# Designing a minibinder for a MoaF-like protein

How does a small protein grip a surface where acidic and polar side chains mingle with glycines and scattered hydrophobic groups? That is the problem at this site, formed by strands and loops of a MoaF-like domain-containing protein from Stenotrophomonas. Covering nonpolar surface generally pays, but polar groups stripped of water need new partners.

Target sequence: MSTLLGLTAAAALASPTPQTHPDHPYPGIGRVVEVDFGENAYELRFEEDGRTMTYVGIRGPEQGETETVEYTAIATAPDHYLLYWIEPVHRATVAQVQDWFEDRVYTNITSEGLEFTNLSGTLRDKGPL

Starting minibinder, 76 residues: SPAEEAVPKRSPEEVAEGIAKYAAKIEEVEAKIAEVLQSGNLDEAKLAALQKELRENEFMGRFHKKVQRKKKEAAQ

Predicted structure:
């Protein structure tokens, strides 16, 4: 048995997973990112801490709905990011792929009762907070 | 600051209007699909586009109904 397995297990227990990747920081940090799915749309307001985001529904059935969450963003390729978070108040989880090269966004929302809301659309950097 | 005003939430009446809106859109698209299927020369591209439009409207209808249920639960 190699020592690699023992070291890997200990390292996993000793350190939390980073909220963003240090070599490819999420470009939305400190900015307002609009995600527009056509009949519904949201603003994602990313705090400078790289950990906290507040969304606000700006169009559609969730217009005016808002929650402040802790998110993770992982660079999956140049200009491509997987984001995910839990919404304890709205009782949902979100996984979202953001393509900053083509300005596309793909969102999976899992609601209480395991109901999916799947959306695709465009993203737009609206500037700093 | 420009973000000081909250975005207004949908009222229960506005959500109900959304449910009715998408129910009407579904009926319209279903009628167009029926017309395409009844033609003697099936336009497969038009049918595919209408089927996509139908799924999108059905999805938005369900989304509004989900929001309606949540609002009713919060009021109880």
């Amino acid at each position: 048995m190699s020592t690699l397995l023992g070291l890997t297990a200990a390292a996993a227990l000793a350190s939390p997973t980073p909220q963003t990747h240090p070599d490819h920081p999420y470009p939305g940090i400190g900015r307002v990112v609009e995600v527009d799915f056509g009949e519904n749309a949201y603003e994602l307001r990313f705090e400078e801490d790289g950990r906290t985001m507040t969304y606000v529904g700006i169009r559609g059935p969730e217009q005016g709905e808002t929650e402040t969450v802790e998110y993770t963003a992982i660079a999956t390729a140049p200009d491509h990011y997987l984001l995910y978070w839990i919404e304890p108040v709205h009782r949902a989880t979100v996984a979202q792929v953001q393509d900053w090269f083509e300005d596309r966004v793909y969102t999976n929302i899992t609601s209480e009762g395991l109901e999916f809301t799947n959306l695709s659309g465009t993203l737009r950097d609206k500037g700093p907070l | 600051s420009p973000a000081e005003e909250a975005v207004p939430k949908r009222s229960p009446e506005e959500v109900a209007e959304g449910i009715a809106k998408y129910a009407a859109k579904i009926e319209e698209v279903e009628a167009k699909i029926a017309e395409v299927l009844q033609s003697g020369n099936l336009d497969e591209a038009k049918l595919a586009a209408l089927q996509k439009e139908l799924r999108e409207n059905e999805f938005m209808g369900r989304f509004h109904k989900k929001v309606q249920r949540k609002k009713k639960e919060a009021a109880q």

Every structure here, and every gain, loss or tie, is a computational estimate rather than a measurement. All mutations are in the binder, and each mutant is built from and compared with the best design so far, called the reference.

## R10Y and M60L

Q: After R10Y and M60L, does predicted binding go down?

A: Yes, it goes down. Loop residue R10 hydrogen-bonds to target Q63, while M60 in helix 2 rests against target E39 and P61. The mutant cannot be placed reliably, and neither mutation can be blamed alone.

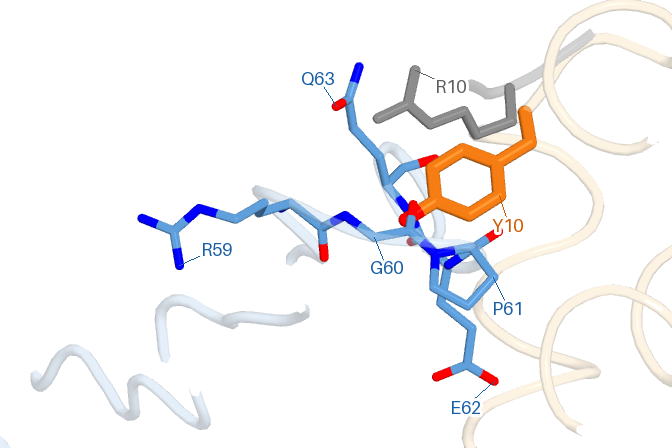
R10Y overlaid on the reference pose near target residues R59 to Q63, with the old side chain gray, the new one orange and the target blue. These views use one predicted model apiece and draw its polar contacts as dashes; the text follows the consensus of the predictions, so the two can differ.

## H64F

Q: Does H64F make the binder stickier in the model?

A: No, far less sticky. H64 in helix 2 lies against target P61. Phenylalanine keeps a ring and drops the polar nitrogens, but no dependable pose emerges to explain the loss.

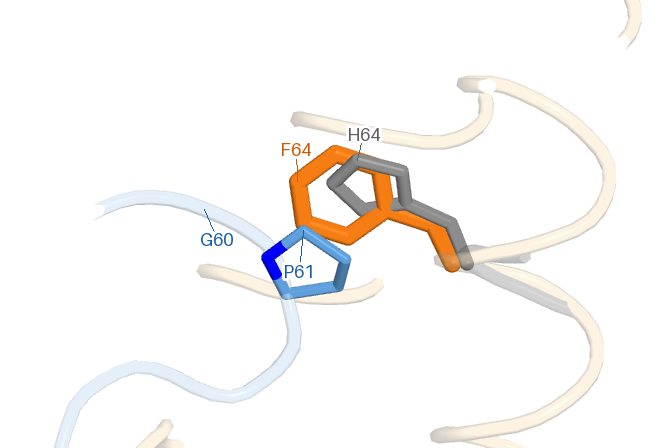
H64F overlaid on the reference pose, beside target G60 and P61.

## K25A

Q: Is K25A predicted to help, hurt or be neutral?

A: It hurts. K25 in helix 1 only grazes target E39, yet alanine leaves the binder's placement uncertain. The lysine's positive charge may attract that acid even without close packing.

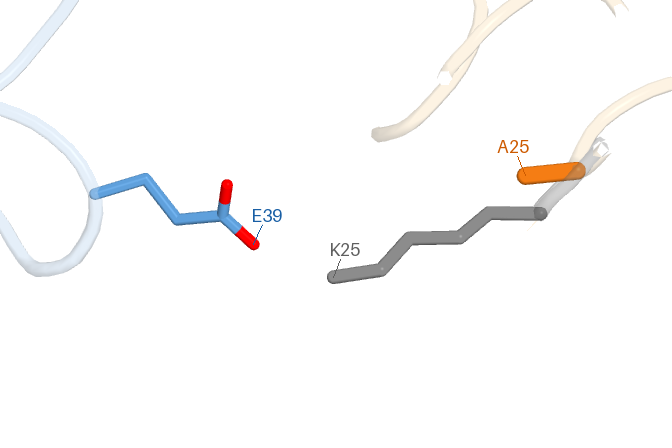
K25A beside target E39.

## K9H

Q: Does predicted binding fall after K9H?

A: Yes, sharply. Loop residue K9 lies along target G64 and E65, and the mutant has no trustworthy pose. A long, positive side chain probably suits this acidic spot better than a mostly neutral ring.

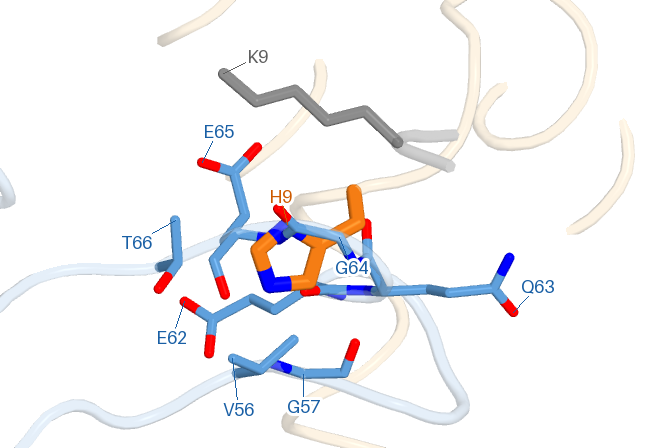
K9H overlaid on the reference pose, near target G64 and E65.

## F59I

Q: Is F59I expected to make the binder stickier?

A: Yes, stickier, and this mutant becomes the reference. Isoleucine, in helix 2, covers target T117 and L119 as phenylalanine does. Binder R62 gains contact with target E115 and a hydrogen bond to target T117, while binder K66 loses its bond to that threonine. The smaller side chain may let the helix settle differently.

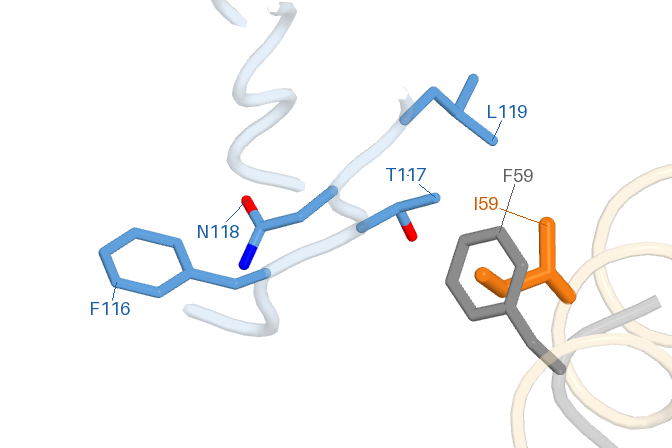
F59I beside target T117 and L119.

## F63Y

Q: How does F63Y rate in the prediction: helpful, harmful or neutral?

A: Harmful. F63 in helix 2 contacts target P61, E62, T117 and L119. Tyrosine adds hydrogen bonds to target Y42 and E62 but leaves target L119, and binder I59 and M60 also lose packing. The new bonds apparently do not repay that cost.

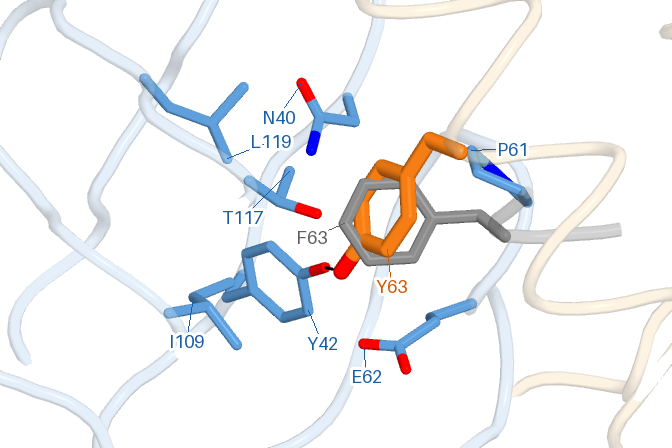
F63Y among target Y42, P61, E62, T117 and L119.

## P8K

Q: After P8K, does computed binding go down?

A: Yes, a long way. The backbone of loop residue P8 hydrogen-bonds to target Q63, and with lysine no reliable pose appears. Proline's rigid ring may hold the loop in shape for that bond.

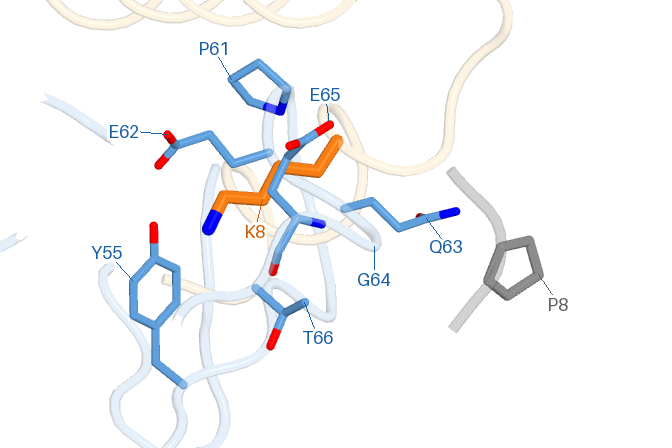
P8K overlaid on the reference pose, near target Q63.

## I59V and M60Y

Q: Do I59V and M60Y make the modelled binder stickier?

A: No, far less sticky. The binder shifts: position 59 leaves target T117 and L119 to brush target P78, and position 60 trades target E39 and P61 for target H24 and P78. Binder R62 loses its salt bridge to target E115. Either mutation, or both, could be responsible.

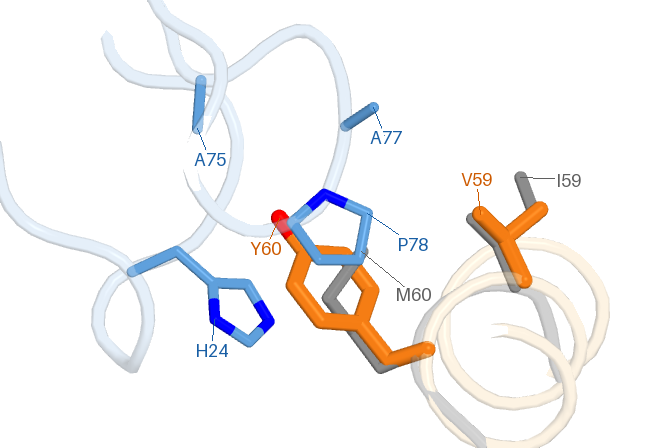
I59V and M60Y near target H24 and P78, with the reference overlaid on the new pose.

## E4N and I59H

Q: Are E4N and I59H predicted to help, hurt or change nothing?

A: They hurt badly, leaving no credible pose. Loop residue E4 has no steady partner, whereas I59 meets target T117 and L119. A polar ring may fit poorly there, though the pairing prevents a firm conclusion.

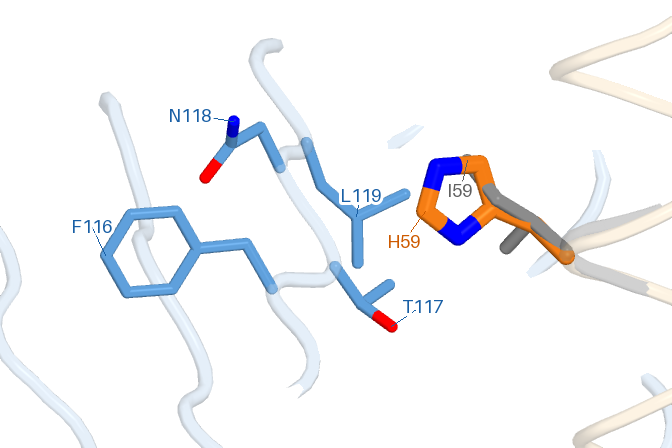
I59H overlaid on the reference pose, near target T117 and L119.

## F63E

Q: Does predicted binding drop after F63E?

A: Yes, steeply. F63 spans target P61, E62, T117 and L119, and the mutant cannot be positioned with confidence. Glutamate probably sacrifices hydrophobic packing while repelling target E62.

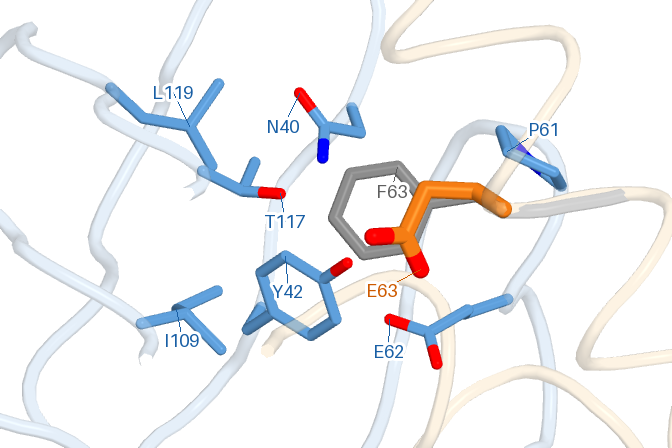
F63E overlaid on the reference pose, among target P61, E62 and T117.

## I59S

Q: Does I59S make the binder stickier in the prediction?

A: No, about equally sticky, so the reference keeps I59. Where isoleucine presses on target T117 and L119, serine skims target F116, T117 and N118 in a shifted pose. New hydrogen bonds, from binder R10 to target Q63 and binder K66 to target S111, may compensate.

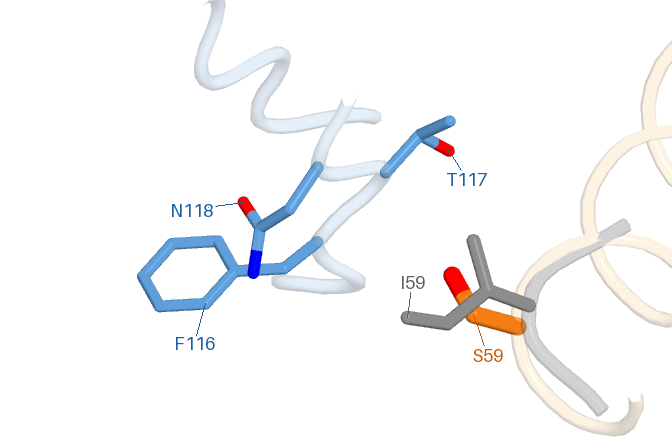
I59S near target F116, T117 and N118, with the reference overlaid on the new pose.

## P2E and P8A

Q: Do P2E and P8A help, hurt or leave predicted binding alone?

A: They hurt greatly, and the pose becomes uncertain. In the loop, P2 makes no lasting contact, while P8 bonds through its backbone to target Q63. Given P8K, losing P8 is the likelier cause, though it is not isolated here.

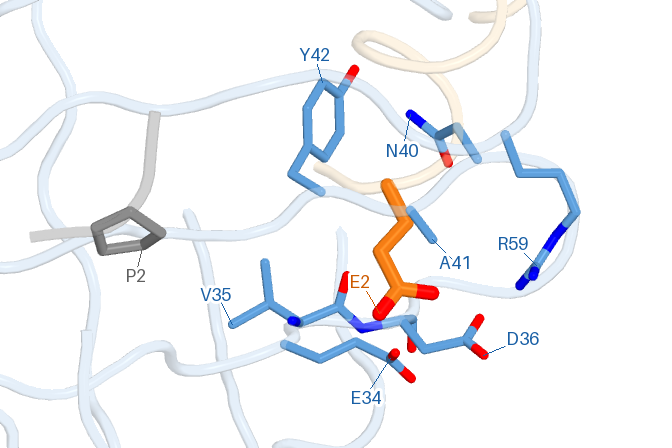
P2E overlaid on the reference pose, with target E34, D36 and R59.

## V67F

Q: After V67F, does modelled binding go down?

A: Yes, it goes down. V67 in helix 2 touches target E62, and phenylalanine also reaches target P61 and E65. However, binder R62 loses its hydrogen bond to target T117, and binder F63 leaves target L119. The extra bulk may unsettle its neighbours.

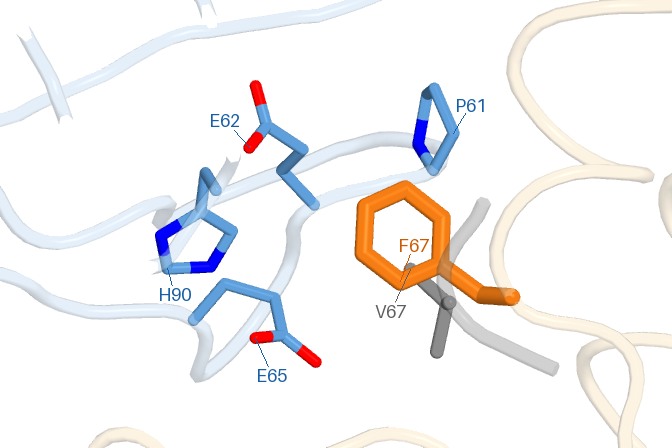
V67F beside target P61, E62 and E65.

## H64F with I59 in place

Q: Is H64F expected to make the current reference stickier?

A: Yes, stickier, and it is carried forward. Either ring sits against target P61. Binder K9 gains a salt bridge to target E65 and binder K66 a hydrogen bond to target S111, while binder R62 loses its bridge to target E115. The same mutation fares badly in the starting design, so its effect appears to depend on position 59.

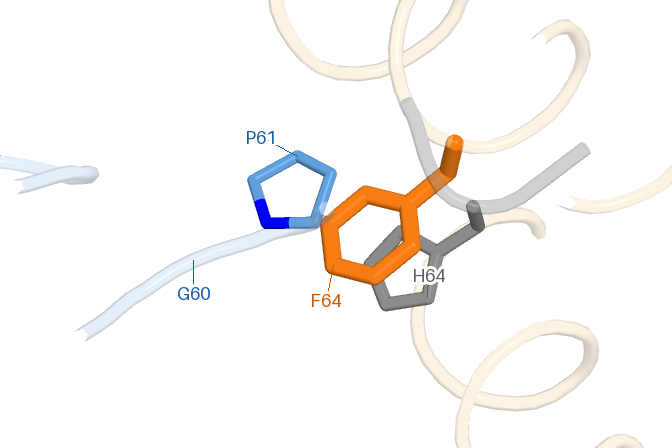
H64F beside target G60 and P61.

## P8L

Q: Is P8L helpful, harmful or neutral in the model?

A: Very harmful. Leucine yields no dependable pose in which to look for the backbone bond to target Q63. Since a nonpolar replacement also fails, proline's geometry is probably what matters.

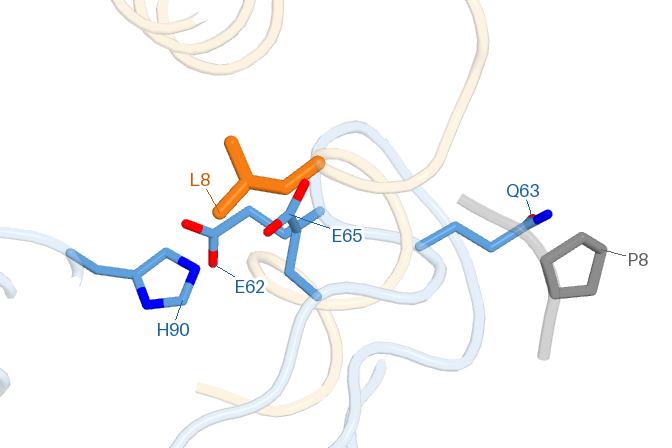
P8L overlaid on the reference pose, near target E62, Q63 and E65.

## K9Y and K25R

Q: Does predicted binding fall after K9Y and K25R?

A: Yes, heavily. Y9 still lies along target G64 and E65 but loses lysine's salt bridge, whereas R25 preserves the bridge K25 now makes to target E39. Binder E73 also loses its bridge to target R91. Suspicion falls on K9Y, without proof.

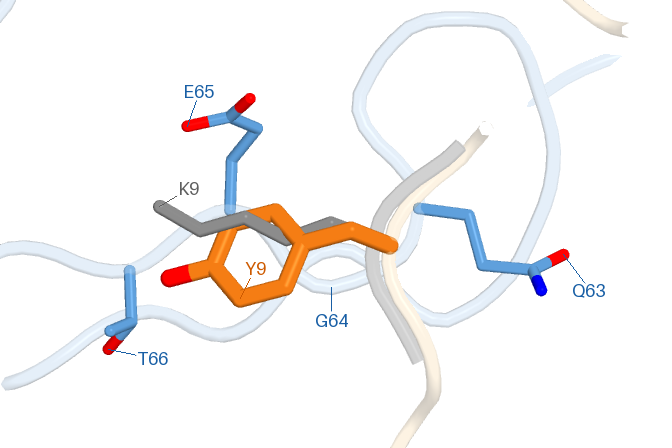
K9Y beside target G64 and E65.

## R10Y and F64H

Q: Do R10Y and F64H make the modelled binder stickier?

A: No, much less sticky, with no reliable placement. The pair removes R10, now hydrogen-bonded to the backbone of target G60, and the phenylalanine against target P61. Both losses may contribute.

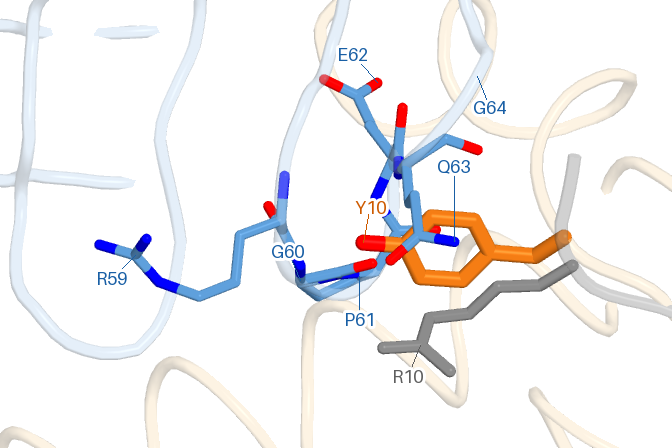
R10Y overlaid on the reference pose, near target G60 and Q63.

## N57Y and F63M

Q: Are N57Y and F63M predicted to help, hurt or be neutral?

A: They help, and both join the reference. In helix 2, N57 has no steady contact and Y57 only brushes target E39. M63 keeps phenylalanine's contacts with target P61, E62 and T117, while the salt bridge to target E115 passes from binder R69 to R62. Flexible methionine may fit more easily, but neither mutation can claim the gain alone.

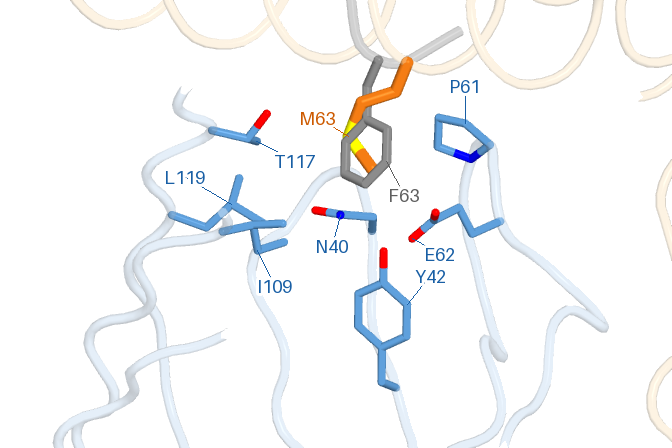
F63M among target P61, E62 and T117.

## I59Y

Q: After I59Y, does computed binding go down?

A: Yes, by a lot. In this reference, I59 only grazes target T117, N118 and L119. Tyrosine packs against target T117 and L119, but the binder shifts, and its K66 replaces K70 in bonding to the backbone of target H90. The ring may be too bulky for the existing fit.

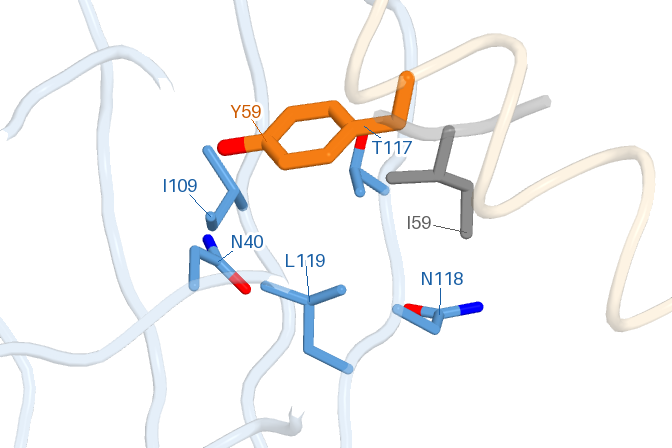
I59Y beside target T117, N118 and L119.

## The resulting design

The best design carries N57Y, F59I, F63M and H64F. It is predicted to bind far better than the start, with a confidently modelled interface.

Final sequence: SPAEEAVPKRSPEEVAEGIAKYAAKIEEVEAKIAEVLQSGNLDEAKLAALQKELREYEIMGRMFKKVQRKKKEAAQ

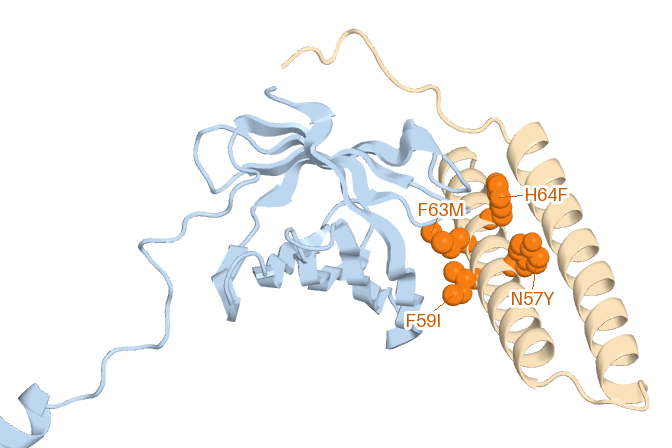
The whole final complex, with the target pale blue, the binder pale orange and side chains that differ from the start as orange spheres.

## What this target wants

The predictions favor a binder loop with nonpolar V7 against target V56 and I58, proline at position 8 beside target Q63, and long, positive K9 and R10 reaching target E65 and G60. In helix 1, they favor keeping positive charge at position 25 near target E39, to which binder Y22 hydrogen-bonds.

In helix 2, they favor hydrophobic M60, M63, F64 and V67 around target P61, with F64 helping only once I59 is present and M63 tested only alongside Y57. Polar contacts complete the interface: binder R62, K66, K70 and E73 meet target E115, S111, H90 and R91, respectively. Position 59 does well with isoleucine and tolerates serine in the design where it is tried.

The predictions argue against replacing P8, removing the charge of K9 or K25, putting aromatic rings at positions 59 or 67, and placing tyrosine or glutamate at position 63.